Substitutions in a minibinder for a Leucobacter DUF4145 domain-containing protein

The target is a DUF4145 domain-containing protein from Leucobacter.

Target sequence: MTEVTWSPPSMVQADTEYLPEKIAGFYQEAHDAFSIGAFRAVLLLSRSVIEATAKVNNASGKTLVNKIDSLHEEGLIRPGTKKVAHALRILGNDMAHGDLSESPTPIDAEDVLKLVRMVLDDVYVGEAMTADILARRGKAAD

Starting binder sequence: GEEEYEKKLKELMEEIKSLEKMVKENSGSENVYQLVVMFDMLANAYQKLKKQGGDNPINEELFDELKSYLKHIEDMLKKLQFNDLVGDDDDQ

Here is the predicted structure of the unmutated complex.
């Protein structure tokens, strides 16, 4: 009796270009959790990526609420991305407070990873990618 | 049967306590990811057993205790993930 699905799970590869090494590591771990069906872990890891991103970028405030608001006030994320970051905070906040909510669906977890990507794009990728393009075209001078 | 259910419930309690100890002692701290995944697995087992027999008053008290352990573990894991990611124990 053989189950062909029990080879090591396929790793969902995170795009980590332009991310700081530790942020990239936790982002990859969230994808690893998704690959093995640990969808509650995806939400917890995704919340931790957002919080660490805020702290590394000197967001002020004691709570994640205030840190996310600080990122927006400092111009690091757009208003739409601020709403996304707050949604991620809420989704990752209640795993054990209530009745230990049912595990999220694969669709929920996938959507959470996409929402994390939007925050990381605003904070890290967009500016770095733009600078990279300008440097290749010789526009960094003048 | 009912004896097998109670055995599974006791086994779950022991697994949750073991995870709590591993998180408190920071055993395998370079493997915080593994601890988070173990938490997810135990939370799923908790939900499954609660659906099967959580309405019995004796079981209800035990489920409250299990939830309290899992909540404590979750709080500790959030701190471990944050400290591991930023490498700073100053955040109080």
């Amino acid at each position: 009796m053989t189950e062909v699905t029990w080879s090591p799970p396929s790793m969902v590869q995170a795009d980590t270009e332009y991310l700081p090494e530790k942020i990239a590591g936790f982002y990859q771990e969230a994808h690893d959790a998704f690959s093995i069906g640990a969808f509650r872990a995806v939400l917890l890891l995704s919340r931790s990526v957002i919080e660490a991103t805020a702290k590394v970028n000197n967001a002020s405030g004691k709570t994640l609420v205030n840190k996310i608001d600080s990122l927006h006030e400092e111009g690091l994320i757009r208003p739409g991305t601020k709403k996304v970051a707050h949604a991620l905070r809420i989704l990752g906040n209640d795993m054990a407070h209530g009745d230990l909510s049912e595990s999220p669906t694969p669709i929920d977890a996938e959507d959470v990873l996409k929402l994390v990507r939007m925050v990381l794009d605003d904070v890290y990728v967009g500016e770095a990618m733009t600078a990279d393009i300008l440097a290749r075209r010789g526009k960094a001078a003048d | 049967g009912e004896e097998e259910y109670e055995k599974k419930l006791k086994e779950l309690m022991e697994e949750i306590k073991s995870l709590e100890k591993m998180v408190k002692e920071n055993s395998g701290s370079e493997n915080v990811y593994q601890l988070v995944v173990m938490f997810d697995m135990l939370a799923n087992a908790y939900q499954k057993l609660k659906k099967q027999g959580g309405d019995n008053p004796i079981n209800e008290e035990l489920f409250d205790e299990l939830k309290s352990y899992l909540k404590h573990i979750e709080d500790m894991l959030k701190k471990l993930q944050f400290n591991d990611l930023v490498g700073d124990d100053d955040d109080q």

Every structure and binding outcome described here comes from computation, and nothing has been measured.

Adding E74->D to the starting binder is predicted to make binding weaker. E74, on the binder's third helix, lies against the target's M95 and A96 and hydrogen-bonds to the A96 backbone. Aspartate keeps the charge but is one methylene shorter, and it retains only the packing against A96. The binder's K78 gains a hydrogen bond to the target's H97, while its Q81 stops packing against the target's S48. The shorter reach probably costs more than the new bond returns, and the starting design remains the running best.

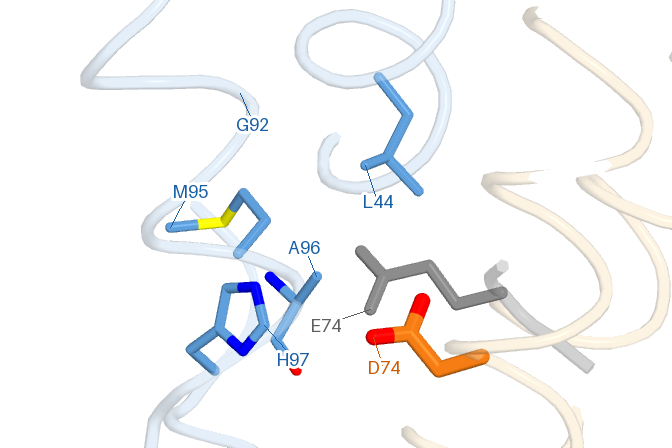
E74->D near the target's M95, A96 and H97, with the old side chain in gray, the new one in orange and target residues in blue. These views use one predicted model apiece and draw its polar contacts as dashes; the text follows the consensus of the predictions, so the two can differ.

Carrying K51->D, V86->F and D91->E, the binder forms a predicted interaction that is far weaker than that of the running best, with no reliable docked arrangement. K51, on the second helix, had formed a salt bridge with the target's E102, so an aspartate there could turn attraction into repulsion. Neither V86, on the third helix, nor the loop residue D91 had a stable contact, although a phenylalanine at 86 needs much more room. The three effects cannot be separated, and none of the substitutions is kept.

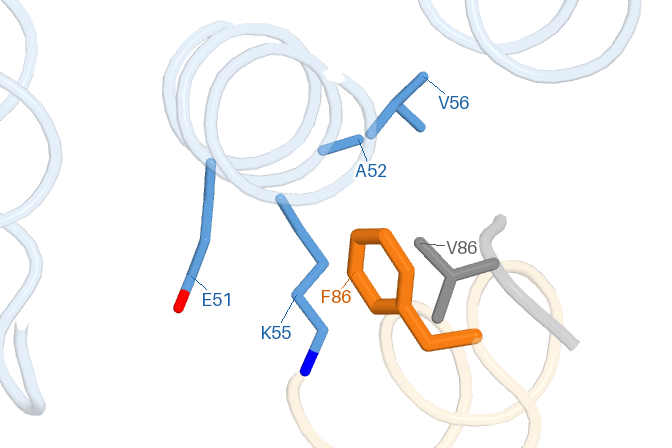
V86->F beside the target's E51, A52, K55 and V56.

In the S27->R variant, predicted recognition of the target is improved over the running best. Position 27 is in a binder loop and has no lasting contact as either serine or arginine, so direct contacts do not explain the gain. The differences lie elsewhere. The binder's K78 now meets the target's L44, and its L85 meets S48. Its E74 trades M95 and the A96 backbone bond for packing against G98, and its Y46 leaves the target's L100. S27->R is carried forward in the new running best.

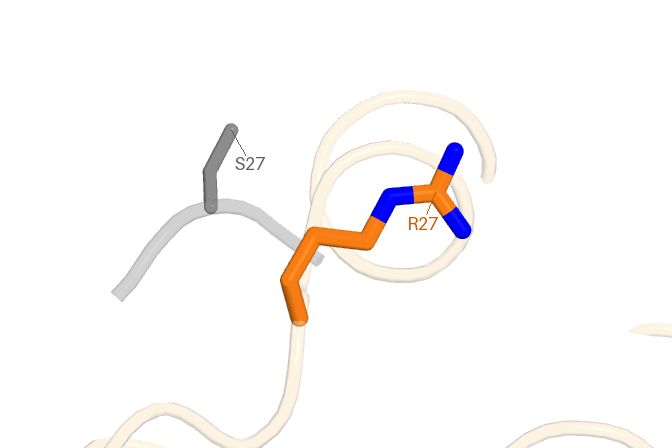
S27->R, with the old binder laid onto the new pose and no target residue close enough to draw.

Upon Q47->K, the complex is expected to form far less readily, and no dependable pose emerges. Q47, on the second helix, had hydrogen-bonded to the backbone of the target's L100 and S101 and rested against S101 and E102, all in a loop. Lysine replaces a neutral amide with a longer, positively charged side chain. The target's R40 is nearby, so charge repulsion or poor accommodation of the longer chain may be responsible. Q47 stays.

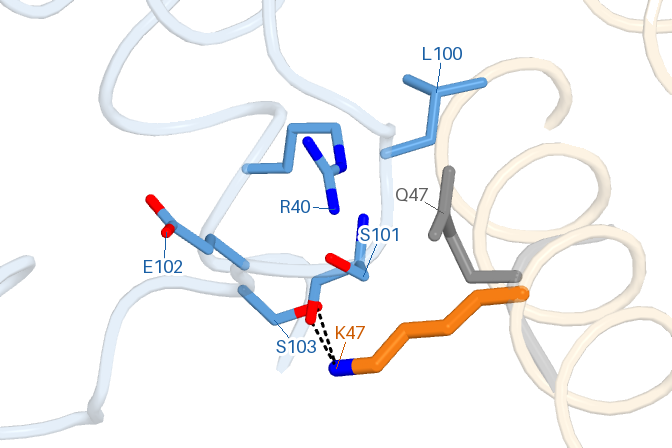
Q47->K among the target's R40, L100, S101, E102 and S103.

For the Y33->E variant, computed binding is far weaker than that of the running best. Y33, on the second helix, sets its ring against the target's helical residues E29 and L45 and hydrogen-bonds to the backbone of A33. Glutamate has no ring to cover that surface and would bring a negative charge close to E29. The binder takes up a different pose, where its E33 forms a salt bridge with the target's R47. That ion pair appears to be a poor exchange for the tyrosine's fit, and the variant is dropped.

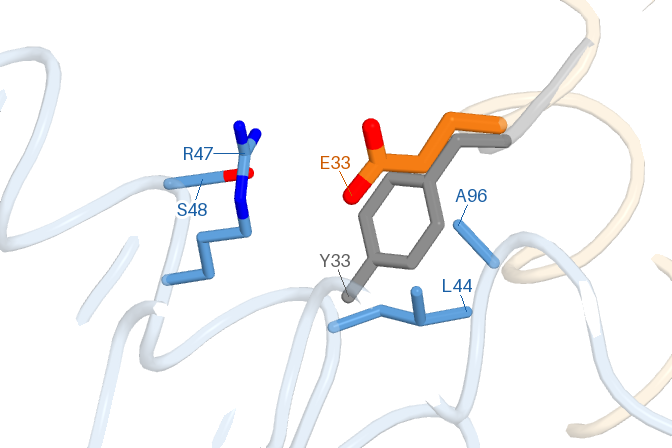
Y33->E, with the old binder laid onto the new pose and the target's L44, R47, S48 and A96 drawn.

Adding F82->W should, by prediction, weaken binding. F82, on the third helix, rests against the target's E51 and K55, whose side chains offer nonpolar stems beneath their charged tips. Tryptophan keeps only E51. The binder's E74, D84 and L85 also lose contact with the target's G98, F26 and I23, respectively, although the binder's K67 gains a salt bridge with D99. The larger ring seems to disturb the seating of the third helix, so F82 is retained.

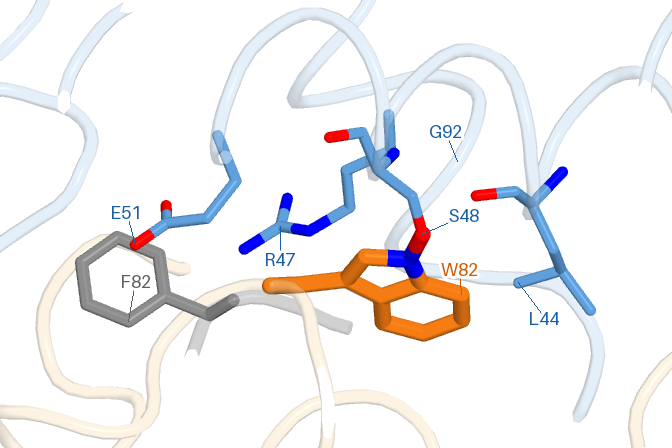
F82->W, with the old binder laid onto the new pose and the target's L44, R47, S48 and E51 drawn.

With A43->Y, F82->E and V86->I, the binder's modelled interaction is weaker than that of the running best, and the pose changes. A43, on the second helix, had been against the target's R40, F82 against E51 and K55, and V86 against A52. Afterwards neither Y43 nor E82 holds a contact, and I86 only grazes the target's H97. Crowding at 43 and an acid facing E51 are both plausible causes, but neither is tested alone. The running best is unchanged.

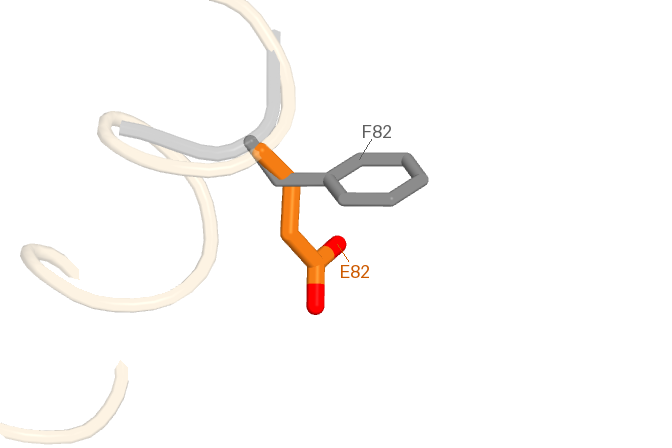
F82->E, with the old binder laid onto the new pose and no target residue within drawing distance.

In the F39->Q variant, recognition is predicted to be much poorer than in the running best. F39, on the second helix, makes a hydrophobic contact with the target's L44. Glutamine forms no consistent contact, and the binder docks differently. A polar amide is presumably a poor partner for the leucine, and the size of the loss suggests that this contact helps fix the whole pose. F39 stays.

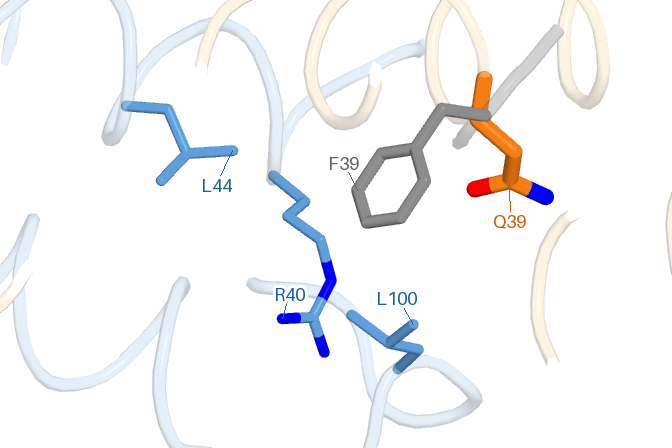
F39->Q near the target's R40, L44 and L100.

Upon M41->F, K78->M and V86->T, the complex is predicted to form more readily. On the third helix, K78 had touched the target's L44 while holding its positive charge close to R47. Methionine is similarly long but uncharged, and it lies against L44, R47 and S48. T86 keeps the valine's contact with the target's A52 and adds K55. Position 41, on the second helix, stays off the target before and after. The gain comes despite the loss of the salt bridge from the binder's D40 to R40 and of its E74 contact with G98. Relief of repulsion at 78 is an attractive explanation, but no variant isolates it. All three substitutions enter the running best.

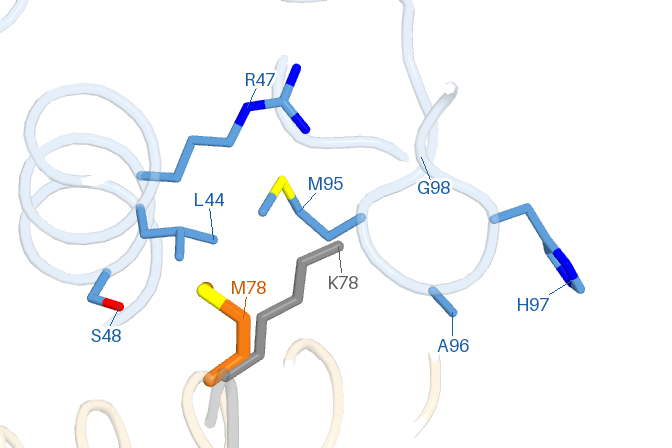
K78->M beside the target's L44, R47 and S48.

The Q81->W variant has computed binding far weaker than that of the running best. Q81, on the third helix, touches the target's F26 and S48 and hydrogen-bonds to S48. Tryptophan gives up that bond and extends the packing to L45, and the binder's Y33 picks up the target's D32. On the second helix, however, V36 loses the target's L44 and D40 loses its bond to the target's F39 backbone. The rigid double ring may be too bulky here, pushing the neighbouring helix out of place. It is not kept.

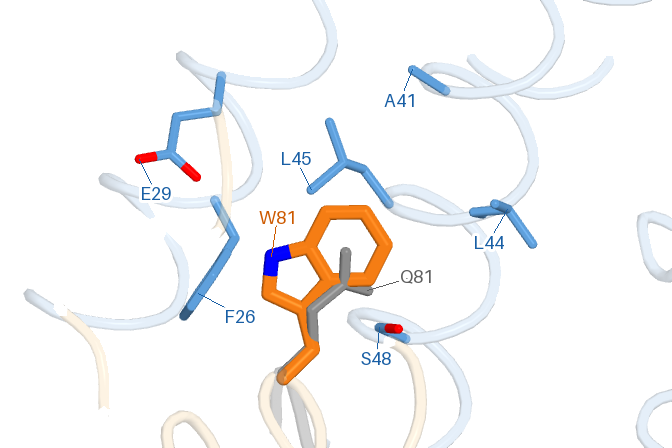
Q81->W among the target's F26, L44, L45 and S48.

Adding N44->A is expected to make binding about the same. The binder's N44, on the second helix, hydrogen-bonds to the target's loop residue S103, and alanine makes no stable contact. The bond apparently contributes little, perhaps because water can satisfy both partners equally well. The running best keeps N44.

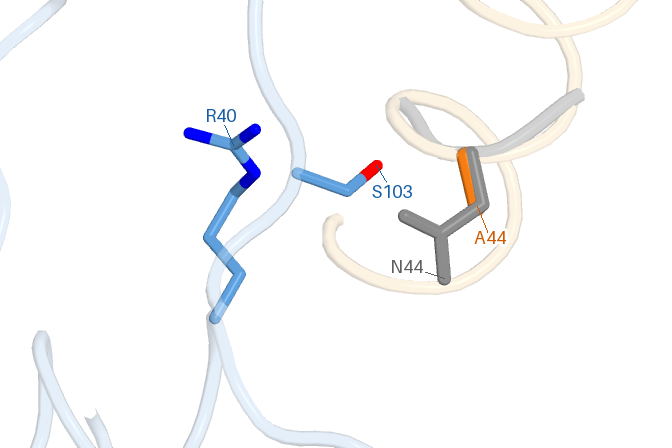
N44->A near the target's R40 and S103.

Carrying F39->L, A43->D and F82->G, the binder has a predicted interaction far weaker than that of the running best and finds no convincing pose. In the running best, F39 covers the target's R40 and L44, A43 touches R40, and F82 spans E51, A52 and K55. The variant removes both aromatic rings, and glycine also tends to destabilize a helix. Any attraction between D43 and R40 fails to compensate. The individual costs are unknown, and the set is discarded.

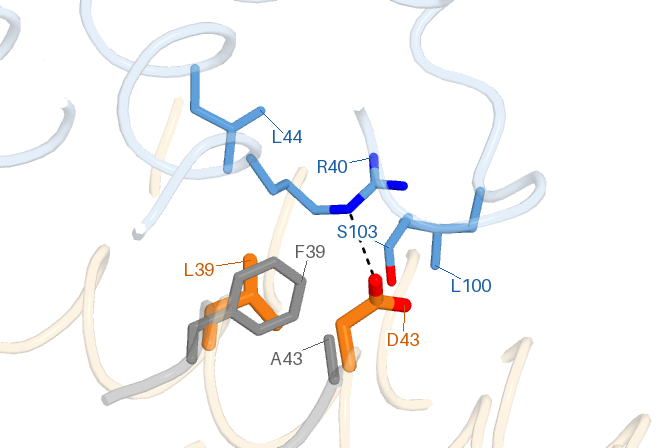
A43->D and F39->L near the target's R40, L44, L100 and S103.

In the K50->Y variant, modelled recognition is roughly equal to that of the running best. Position 50, on the second helix, has no persistent contact as lysine or tyrosine, which fits the lack of effect from exchanging a charge for a ring. K50 stays.

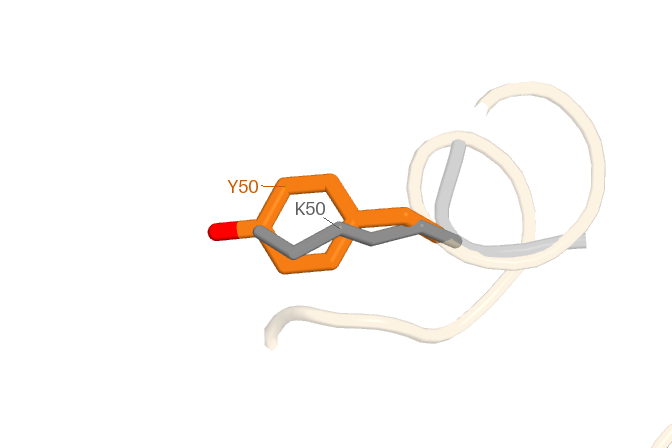
K50->Y, with no target residue near enough to be drawn.

Upon V36->Q, K71->T and T86->W, the complex is expected to form much less readily, and no pose is well supported. V36, on the second helix, had sat against the target's A41 and L44, a nonpolar spot that would seem ill suited to glutamine. On the third helix, K71 had only brushed H97, G98 and L100, and T86 had fitted against A52 and K55, where tryptophan might not find room. No single substitution can be blamed, and none is carried forward.

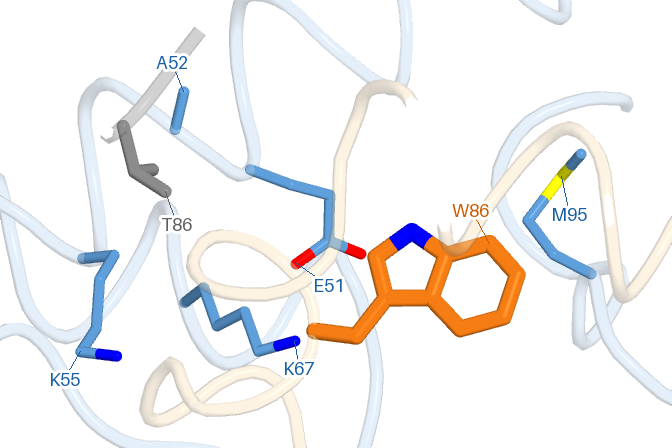
T86->W, with the variant laid onto the earlier design's pose and the target's E51, A52 and K55 drawn.

For the variant with F82->Y, D84->N and D88->M, predicted binding is on par with that of the running best. Tyrosine preserves the phenylalanine's contacts with the target's E51, A52 and K55, suggesting that a single ring fits with or without a hydroxyl. At 84, also on the third helix, asparagine gives up the salt bridge with the target's K22 but has a backbone hydrogen bond to it and still touches F26. Loop position 88 stays clear of the target. The running best stands.

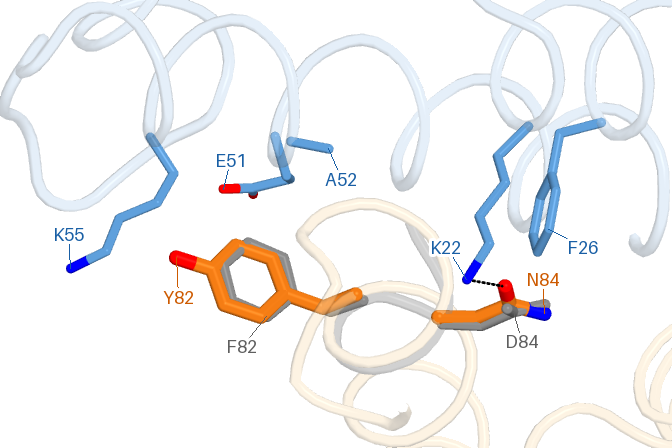
F82->Y and D84->N with the target's K22, F26, E51, A52 and K55.

Adding Q47->A is predicted to leave binding essentially unchanged. In the current running best, Q47 hydrogen-bonds to the target's R40 and S103 and to the backbone of L100 and E102, and it packs along that loop. Alanine merely touches S101, so the network appears dispensable. Although the binder has changed since Q47->K, this suggests that lysine's penalty comes from the charge or length it introduces more than from lost glutamine bonds. Q47 is retained.

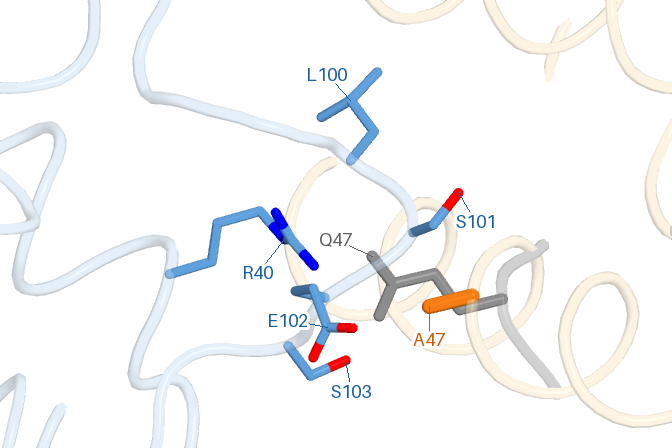
Q47->A among the target's R40, L100, S101, E102 and S103.

With A43->H, K71->P and D84->N, the computed interaction roughly matches that of the running best. H43 keeps the alanine's packing against the target's R40 and adds a hydrogen bond to it. P71 gives up the lysine's faint contacts around H97, G98 and L100. N84 again has a backbone hydrogen bond to K22 in place of the salt bridge and stays against F26. The binder's Q47 and L70 both stop packing against L100. Gains and losses may cancel, and proline's usual cost in a helix is not evident in the result. The set is not adopted.

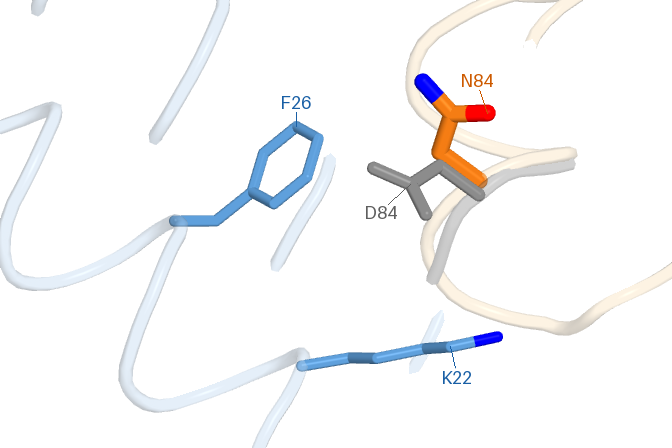
D84->N beside the target's K22 and F26.

In the Q81->M variant, recognition is predicted to improve over the running best. Methionine gives up the glutamine's hydrogen bond to the target's S48, keeps the packing against F26 and S48, and extends it to L44 and L45. The binder's Y33 gains D32, as it also does with Q81->W, so that contact is unlikely to explain the difference. A slim, flexible, nonpolar chain probably fills this hydrophobic patch without the disturbance that tryptophan causes. Q81->M is carried forward.

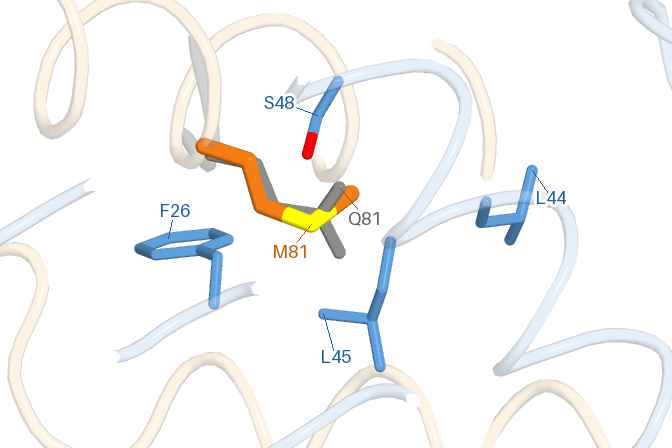
Q81->M among the target's F26, L44, L45 and S48.

The best design overall combines S27->R, M41->F, K78->M, Q81->M and V86->T. It is predicted to bind far better than the starting design, through a confidently modelled interface.

Final binder sequence: GEEEYEKKLKELMEEIKSLEKMVKENRGSENVYQLVVMFDFLANAYQKLKKQGGDNPINEELFDELKSYLKHIEDMLMKLMFNDLTGDDDDQ

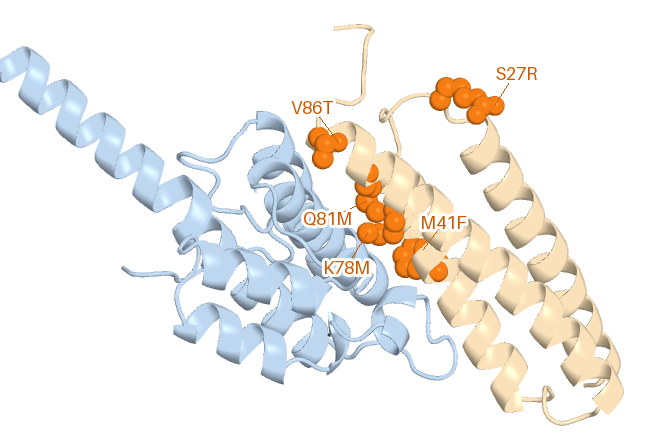
The whole final complex, with the target in pale blue, the binder in pale orange and side chains that differ from the start as orange spheres.

The predictions favor a binder that lays well-fitted, mostly nonpolar side chains from its second and third helices over the target's helical surface around F26, L44, L45 and S48. On the second helix, they favor tyrosine at 33 against E29, A33 and L45, and phenylalanine at 39 against R40 and L44. V36 also covers L44, and D40 bonds to the target's backbone from F39 to A41, although neither is tested alone. On the third helix, they favor methionine at 81, an uncharged chain such as methionine at 78 beside R47, and a single aromatic ring at 82 over E51, A52 and K55. L85 and the small T86 extend that surface, and glutamate is preferred to aspartate at 74. The support for M78 and T86 comes only from a combined variant, and the benefit of R27 remains unexplained.

The polar contacts made by the side chains of the binder's N44, Q47 and D84 appear to matter less, and position 50 accepts tyrosine. The predictions disfavor glutamate at 33, glutamine at 39, lysine at 47, and tryptophan at 81 or 82. Across these variants, matching a side chain's size and polarity to its patch of the target counts for more than adding bulk or another polar bond.